# Designing an antibody Fv against a PABC domain-containing protein

The target is a PABC domain-containing protein from Euteleostomi: MIRGPEQHLGAQLQAPMHLAGVHVQGQDPLSASMLAAAPPQEQKQMPGERLFPLIQNMQPTLAGKITGMLLELDNSELLHMLESPESLHSKVDEAVAVLQDQCAQEAVAYMH

The starting Fv, with its heavy chain (HC) and light chain (LC) each numbered sequentially: VH: QVQLQQSRAELARPGASVKMSCKASGYTSRYDLMQWVKQRPGQALEWIGYIFPFLNIKKNNQKFKDKATLTADKSSSTAYMQLSSLTSDDSAVYYCARDYLNDVYWGQGTTLTVSS VL: DIVLTQSPAILSVTPGDSVSLSCRASQSISNYLHWYQQRSHESPRLLITYASNLASGIPSRFSGNGSGTDFTLNINSVETEDFGMYFCQQNYSSLYTFGGGTKLEIK

Modelled complex:
């Protein structure tokens, strides 16, 4: 699998954060108590809806897959990523690396 | 290998609505987005929007906000686009596409002809 | 909206020539610029992702460079299969846009 250019998220988040920084806060901040009170399906939906646009700014082509992978993290990590651009950047980079490794493993399995 | 099979060509009258489909098969993921793109004959590609079925997140190009409605059926790996209030400007080939790691898979296109 | 302006609109060449196609963005888009080829009556085909990375299965005679606002697609030694339309596309903003295209035709 040929590895695509990996944008370091720090620089790209700083640029898109200009747009986010001027937005009126339209969503309630997500809290641990809100997640703990939510039904199981909403426990992925609530952080997913907030993470997806942030991840899309970093990795537009892989946004869905990365969001799905990161939603497997526990609630404390999900909340931390929503509050810390650096933490989110690090986890997105890790997810990209995993996806690249899975593509290589699938190519090997195909060969039998 | 991912294949995207789009529904058959449509002929419609002005003012009507049509709903076209795009079914993914082969190696697929429940986390895949489906993109939709318009191309009039001899013209550039125009991004319509996407749907992320896992979280039911949708985004439309503002130009298509009242024109195109994107839906999906997660159980069948099928995405849908409904075009409403058709005019001759809606006559085009419509593509679905799905991003992958260093590639983009495209459907074969659905041709819509709106005749008065 | 981020406007992508491609030039020239038409490029007439002989097989074996090397060519460069231009895409200019109305604002900086970093390296979030992708190139597609579309032959007559076919679906688009990804050539280059993130300005310079060859997509899967694309011959090495294709290359891309640039960042910010000015981007170039290079085709070294054009082959007969290369004639057709070439589009750039950006996904820097959540409103994806395409360039108007460059037609590569046989002279």
């Amino acid at each position: 699998m040929i590895r695509g250019p990996e944008q370091h998220l720090g620089a790209q988040l700083q640029a898109p954060m200009h747009l986010a920084g001027v937005h009126v806060q339209g969503q309630d901040p997500l809290s641990a108590s809100m997640l703990a009170a939510a039904p199981p399906q909403e426990q992925k939906q609530m952080p997913g809806e907030r993470l997806f646009p942030l991840i899309q700014n970093m990795q537009p082509t892989l946004a869905g897959k990365i969001t799905g992978m990161l939603l497997e993290l526990d609630n404390s990590e999900l909340l931390h990523m929503l509050e810390s651009p650096e933490s989110l950047h690090s986890k997105v980079d890790e997810a990209v690396a995993v996806l690249q490794d899975q593509c290589a493993q699938e190519a090997v399995a195909y060969m039998h | 290998q991912v294949q995207l099979q789009q529904s058959r060509a449509e002929l419609a009258r002005p003012g009507a609505s049509v709903k076209m489909s795009c079914k993914a098969s082969g190696y697929t993921s429940r986390y895949d987005l489906m993109q939709w793109v318009k191309q009039r004959p001899g013209q550039a590609l125009e991004w319509i929007g996407y749907i992320f079925p896992f979280l039911n997140i949708k985004k439309n190009n503002q130009k298509f906000k009242d024109k195109a409605t994107l839906t999906a059926d997660k159980s069948s790996s099928t995405a849908y686009m409904q075009l409403s209030s058709l005019t001759s400007d809606d006559s085009a080939v419509y593509y679905c596409a799905r991003d992958y790691l260093n590639d983009v898979y495209w459907g074969q296109g659905t041709t819509l002809t709106v005749s008065s | 909206d981020i406007v992508l302006t491609q030039s020239p609109a038409i490029l007439s060449v002989t097989p074996g020539d090397s060519v460069s196609l231009s895409c200019r963005a109305s604002q900086s888009i970093s390296n979030y610029l992708h190139w597609y080829q579309q032959r007559s009556h076919e679906s688009p085909r990804l050539l280059i992702t993130y300005a310079s990375n060859l997509a899967s299965g694309i011959p090495s005679r294709f290359s891309g460079n640039g960042s910010g606002t000015d981007f170039t697609l290079n085709i070294n030694s054009v082959e007969t299969e290369d004639f057709g339309m070439y589009f750039c596309q950006q996904n820097y903003s959540s409103l994806y846009t395409f360039g108007g295209g460059t037609k590569l035709e046989i002279k």

All structures and binding effects described here are computed by a model, not measured.

Step 1. HC Y31K and HC L55K are made together. HC Tyr31 lies against target Lys65 and Gly68, while HC Leu55 rests on target Gln45, Gly48 and Leu71 and makes a backbone hydrogen bond to Gln45. The pair is predicted to impair binding severely, so the starting design remains the parent sequence. The model finds no reliable binding arrangement. Lysine probably suits these close-fitting surfaces poorly, especially near target Lys44 and Lys65, though either replacement could be responsible.

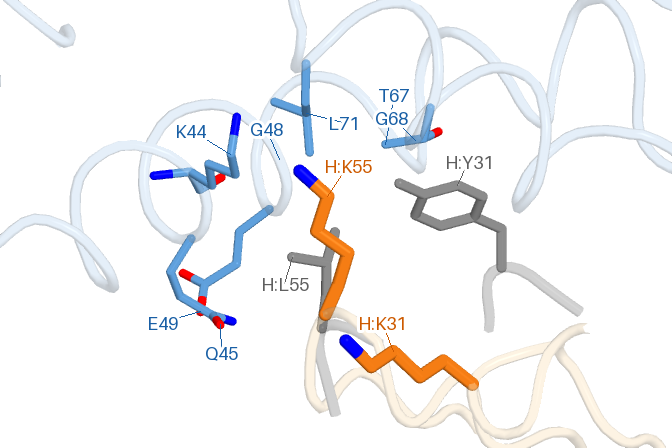
HC L55K and Y31K laid onto the parent's pose near target Gln45, Gly48, Gly68 and Leu71, with old side chains gray, new ones orange and target residues blue. Here and below, any dashes link polar atoms that lie close in one sampled model; the discussion ignores those that don't recur across predictions.

Step 2. HC N102L is paired with LC Y50F. HC Asn102 has no lasting contact with the target, and LC Tyr50 only grazes target Gln59, Pro60 and Thr61. These replacements are expected to hurt a great deal and are dropped. The variant cannot be placed with confidence, which such faint contacts do not explain. Both replacements remove polar groups, and the tyrosine hydroxyl may matter beside the target's polar loop.

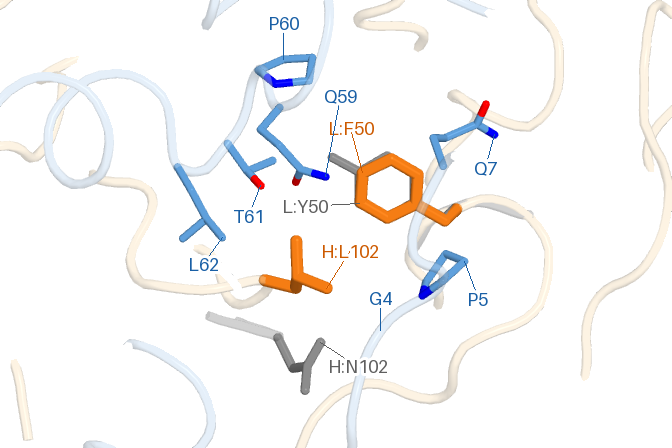
HC N102L and LC Y50F laid onto the parent's pose, with target Gln59, Pro60, Thr61 and Leu62.

Step 3. HC L33I and HC I57T alter residues that both lean on target Phe52. Predicted binding falls sharply, and the parent sequence stays. No dependable pose emerges. Isoleucine branches closer to the backbone than leucine, and threonine is smaller and more polar than isoleucine, so either could spoil the nonpolar fit around the target's ring.

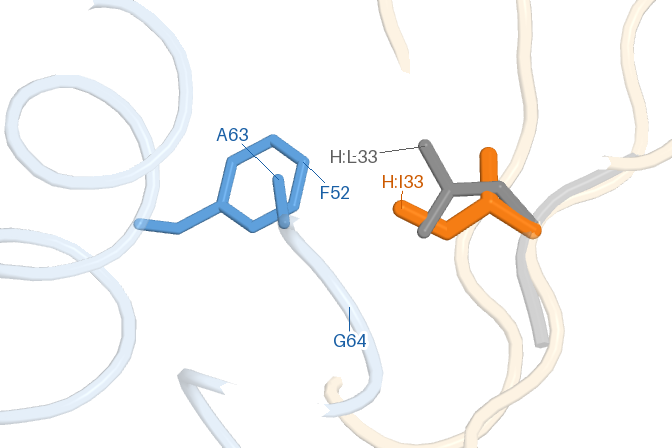
HC L33I laid onto the parent's pose beside target Phe52, Ala63 and Gly64.

Step 4. HC L101V comes with LC S30R. HC Leu101 sits against target Leu62, Gln100 and Cys103, whereas LC Ser30 just brushes target Gln12. The combination is predicted to improve binding, and both replacements enter the parent sequence. The pose shifts, and HC Val101 keeps the leucine's partners while adding target Leu99. LC Arg30 ends up near target Arg3, a normally unfavorable meeting of like charges. A closer fit of the shorter valine is therefore the likelier explanation, but neither replacement is tested alone.

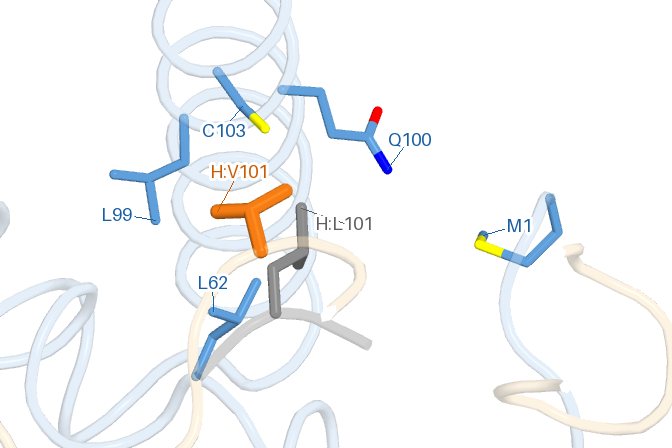
HC L101V with target Leu62, Leu99, Gln100 and Cys103.

Step 5. The next replacements are HC L33A and HC F52L. HC Leu33 contacts target Phe52, and HC Phe52 covers that same target ring along with Gly64 and Thr67. Together they are expected to hurt badly and are set aside. The model cannot settle on a complex. Shrinking both side chains plausibly leaves a gap where nonpolar surfaces had met.

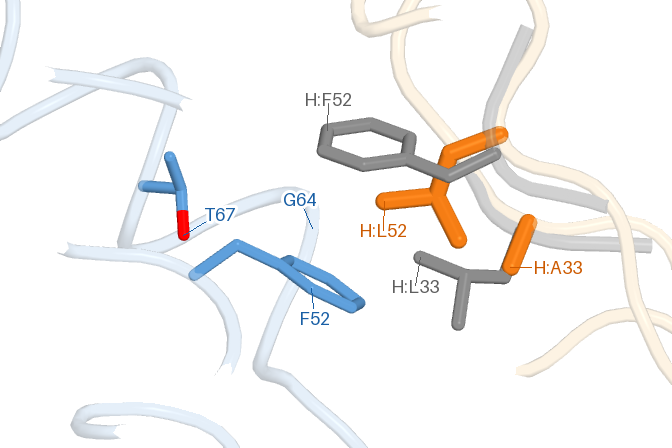
HC F52L and L33A laid onto the parent's pose, with target Phe52, Gly64 and Thr67.

Step 6. HC F52W, made alone, enlarges the ring that lies against target Phe52, Gly64 and Thr67. It is predicted to impair binding greatly, so phenylalanine stays. No trustworthy pose results. Aromatic character is evidently not enough. Glycine lets a partner approach a helix very closely, and tryptophan may be too bulky for such a snug site.

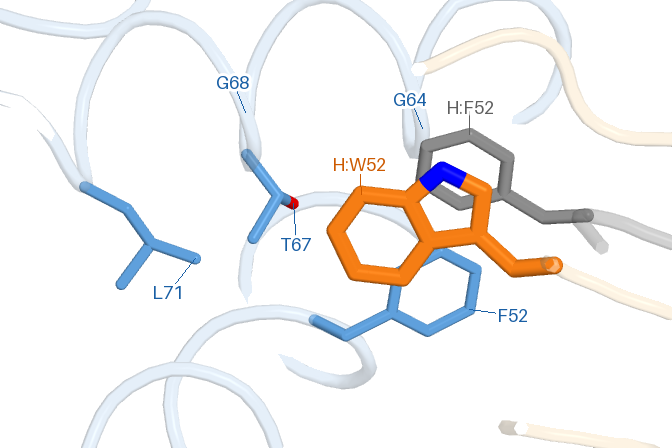
HC F52W with target Phe52, Gly64, Thr67, Gly68 and Leu71.

Step 7. LC Y96L replaces a tyrosine that, in the current parent sequence, only skims target Gln56 and Pro60. This is expected to hurt, and it is not kept. LC Leu96 makes no persistent target contact, and the pose shifts, bringing HC Tyr27 against target Tyr110. Position 96 usually lies where HC and LC meet, so the tyrosine may help shape the binding surface despite touching the target so lightly.

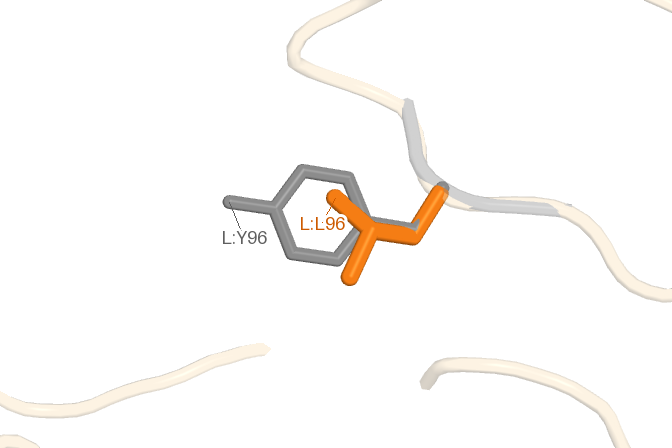
LC Y96L, with the old binder laid onto the new pose and no target residue near enough to draw.

Step 8. HC L33F is combined with HC Y50N. Both original residues press on target Phe52, and HC Tyr50 also hydrogen-bonds to target Gln56. The model predicts a large loss of binding, leaving the parent sequence unchanged. The variant has no convincing pose. A ring at HC position 33 may crowd the site, while asparagine at HC position 50 probably lacks the tyrosine's reach and flat surface.

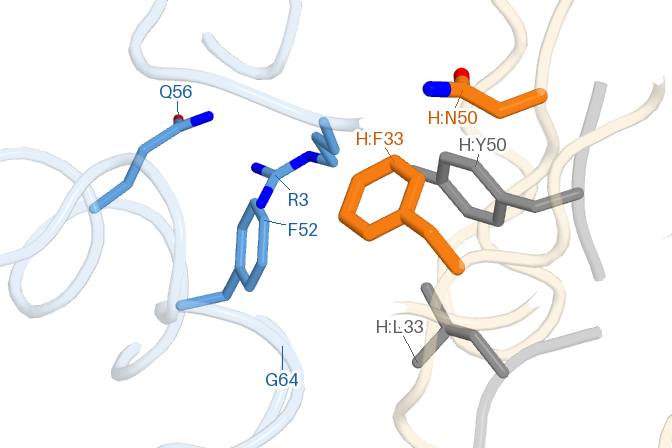
HC L33F and Y50N with target Phe52, Gln56 and Gly64.

Step 9. HC Y50D and HC F52L replace two rings that flank target Phe52. The tyrosine also bonds to target Gln56, and the phenylalanine touches target Gly64 and Thr67. This pair is predicted to impair binding heavily and is discarded. Its placement on the target is uncertain. Losing both rings while putting a charge beside a nonpolar patch is a likely cause, though the two effects cannot be separated.

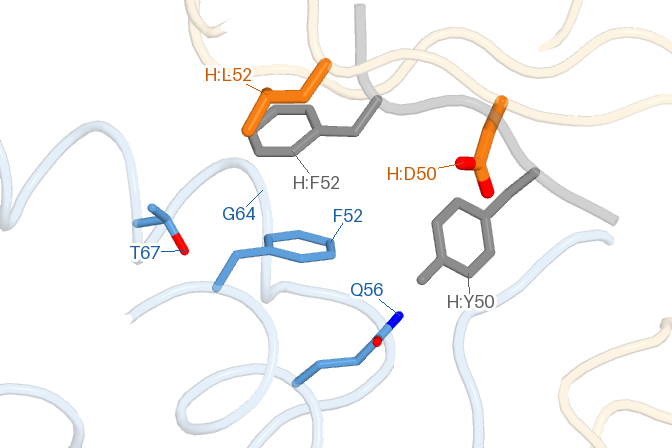
HC F52L and Y50D with target Phe52, Gln56, Gly64 and Thr67.

Step 10. LC Y96V returns to the tyrosine at the edge of target Gln56 and Pro60. Valine is expected to hurt considerably, more than leucine, and the tyrosine is retained. This time no reliable pose is found. The trend from tyrosine through leucine to valine suggests that bulk here supports the binding site.

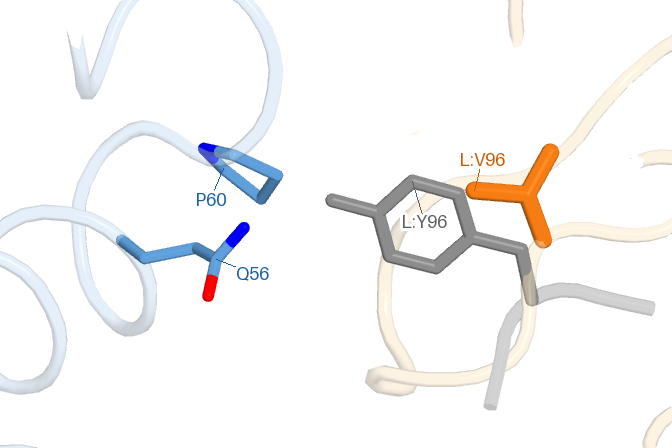
LC Y96V with target Gln56 and Pro60.

Step 11. LC S93D puts a negative charge in place of a serine with no regular target contact. It is predicted to improve binding and joins the parent sequence. The aspartate has no regular contact either, so the contacts do not explain the gain. Longer-range electrostatics or an effect on loop shape are possibilities.

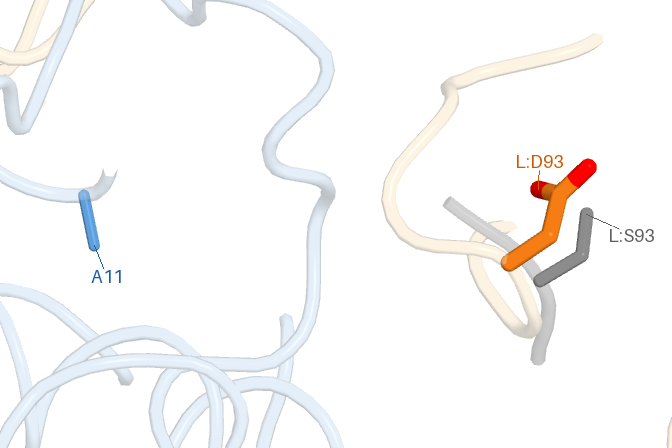
LC S93D with target Ala11.

Step 12. HC Y100G and HC N102R both fall in the third HC binding loop. HC Tyr100 lies along target Lys65 and hydrogen-bonds to target Glu106, while HC Asn102 has no stable partner. The pair is expected to help, and both are carried forward. HC Gly100 only grazes target Thr61, Leu62 and Lys65, and HC Arg102 now rests on target Cys103. Elsewhere, HC Arg30 loses a salt bridge to target Glu72. Glycine may let the loop settle better while the long arginine supplies new packing, but the credit belongs to the pair.

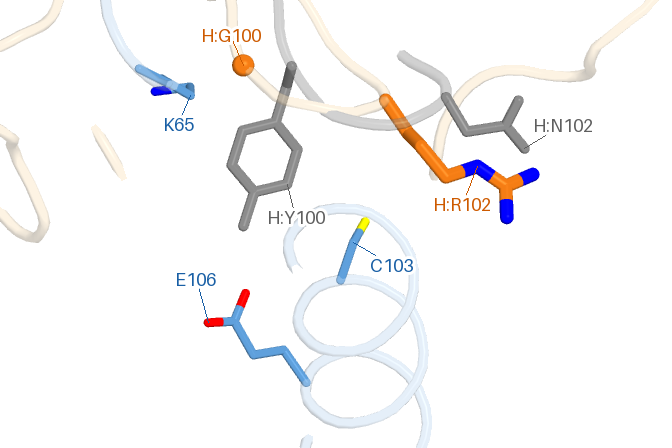
HC Y100G and N102R with target Lys65, Cys103 and Glu106.

Step 13. HC D32N is made with LC N91R. HC Asp32 forms a salt bridge with target Lys65, and LC Asn91 touches target Pro60 and hydrogen-bonds to Thr61. A steep drop in binding is predicted, and neither replacement is adopted. The model offers no confident complex. Asparagine cannot supply the charge that pairs with the lysine, and arginine may be too long to fit against the target loop.

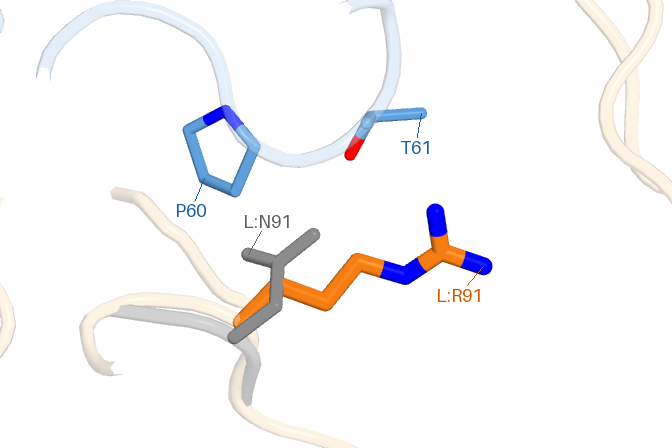
LC N91R laid onto the parent's pose beside target Pro60 and Thr61.

Step 14. HC F52V puts a small branched side chain in place of the ring touching target Phe52, Gly64 and Thr67. It is predicted to impair binding markedly and is rejected. In a shifted pose, the valine keeps only target Phe52, and HC Leu33 and Tyr50 both lose contact with that ring. HC Tyr31 gives up a hydrogen bond to target Glu72 and moves onto Gly64 and Leu71, while HC Asp32 gains a hydrogen bond to the backbone of target Lys65. Taken with the tryptophan result, this suggests that phenylalanine has the size and shape needed to hold its neighbors in position.

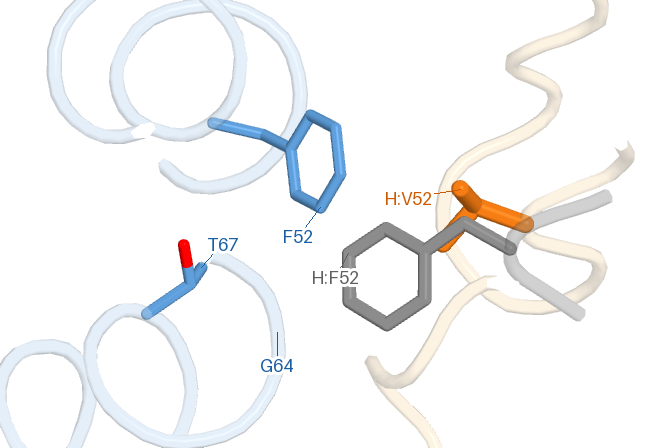
HC F52V with target Phe52, Gly64 and Thr67.

Step 15. LC R30G and LC Y92F change residues that have no consistent target contact in the current parent sequence. Predicted binding is essentially unchanged, and the parent sequence is kept. Neither new residue engages the target, although HC Tyr31 gains a backbone-to-backbone hydrogen bond with target Lys65. Both positions appear peripheral.

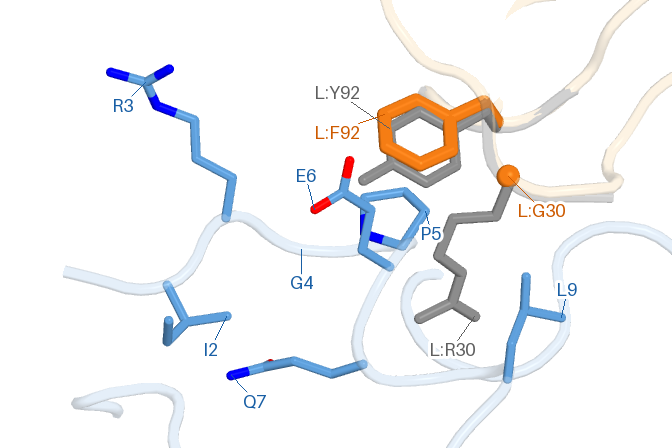
LC Y92F and R30G with target residues Ile2 through Gln7 and Leu9.

The best design is the one from step 12, carrying HC Y100G, L101V and N102R with LC S30R and S93D. It has a confidently modelled interface and is predicted to bind far better than the starting Fv.

Its sequence is: VH: QVQLQQSRAELARPGASVKMSCKASGYTSRYDLMQWVKQRPGQALEWIGYIFPFLNIKKNNQKFKDKATLTADKSSSTAYMQLSSLTSDDSAVYYCARDGVRDVYWGQGTTLTVSS VL: DIVLTQSPAILSVTPGDSVSLSCRASQSIRNYLHWYQQRSHESPRLLITYASNLASGIPSRFSGNGSGTDFTLNINSVETEDFGMYFCQQNYDSLYTFGGGTKLEIK

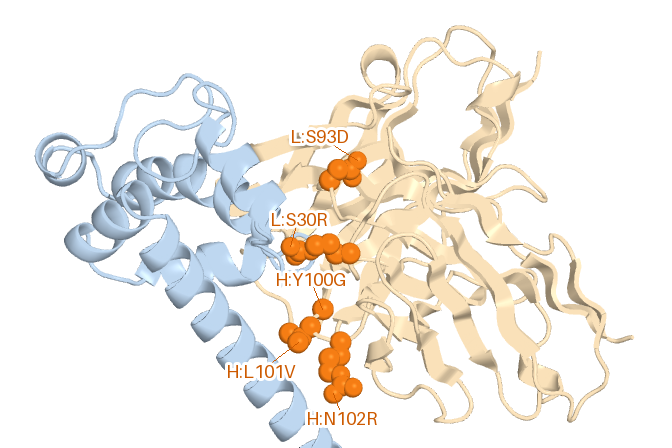
The whole final complex, with the target pale blue, the binder pale orange and side chains that differ from the start as orange spheres.

The predictions favor a closely fitted nonpolar cluster around target Phe52, built from HC Leu33, Tyr50, Phe52 and Ile57. HC position 52 has the clearest preference, since both a larger and a smaller side chain fare much worse than phenylalanine. Nearby, the favored design lays HC Phe54 on target Lys44 and Leu71, HC Leu55 on Gln45 and Gly48, and HC Tyr31 on Gly68.

Around this core, the predictions favor keeping the polar pairings: HC Asp32 with target Lys65, HC Tyr31 with Glu72, HC Tyr50 with Gln56, LC Tyr32 with the Met58 backbone, and LC Tyr50 and Asn91 with Thr61. Much of this evidence comes from paired replacements, so individual contributions remain uncertain.

The predicted gains come with a compact nonpolar HC Val101 against target Leu99, Gln100 and Cys103, flanked by a flexible glycine and a long arginine, and with an acidic LC position 93. The predictions argue against resizing the cluster around target Phe52, putting charges on its packing surfaces or those nearby, and shrinking LC Tyr96, however little it touches the target.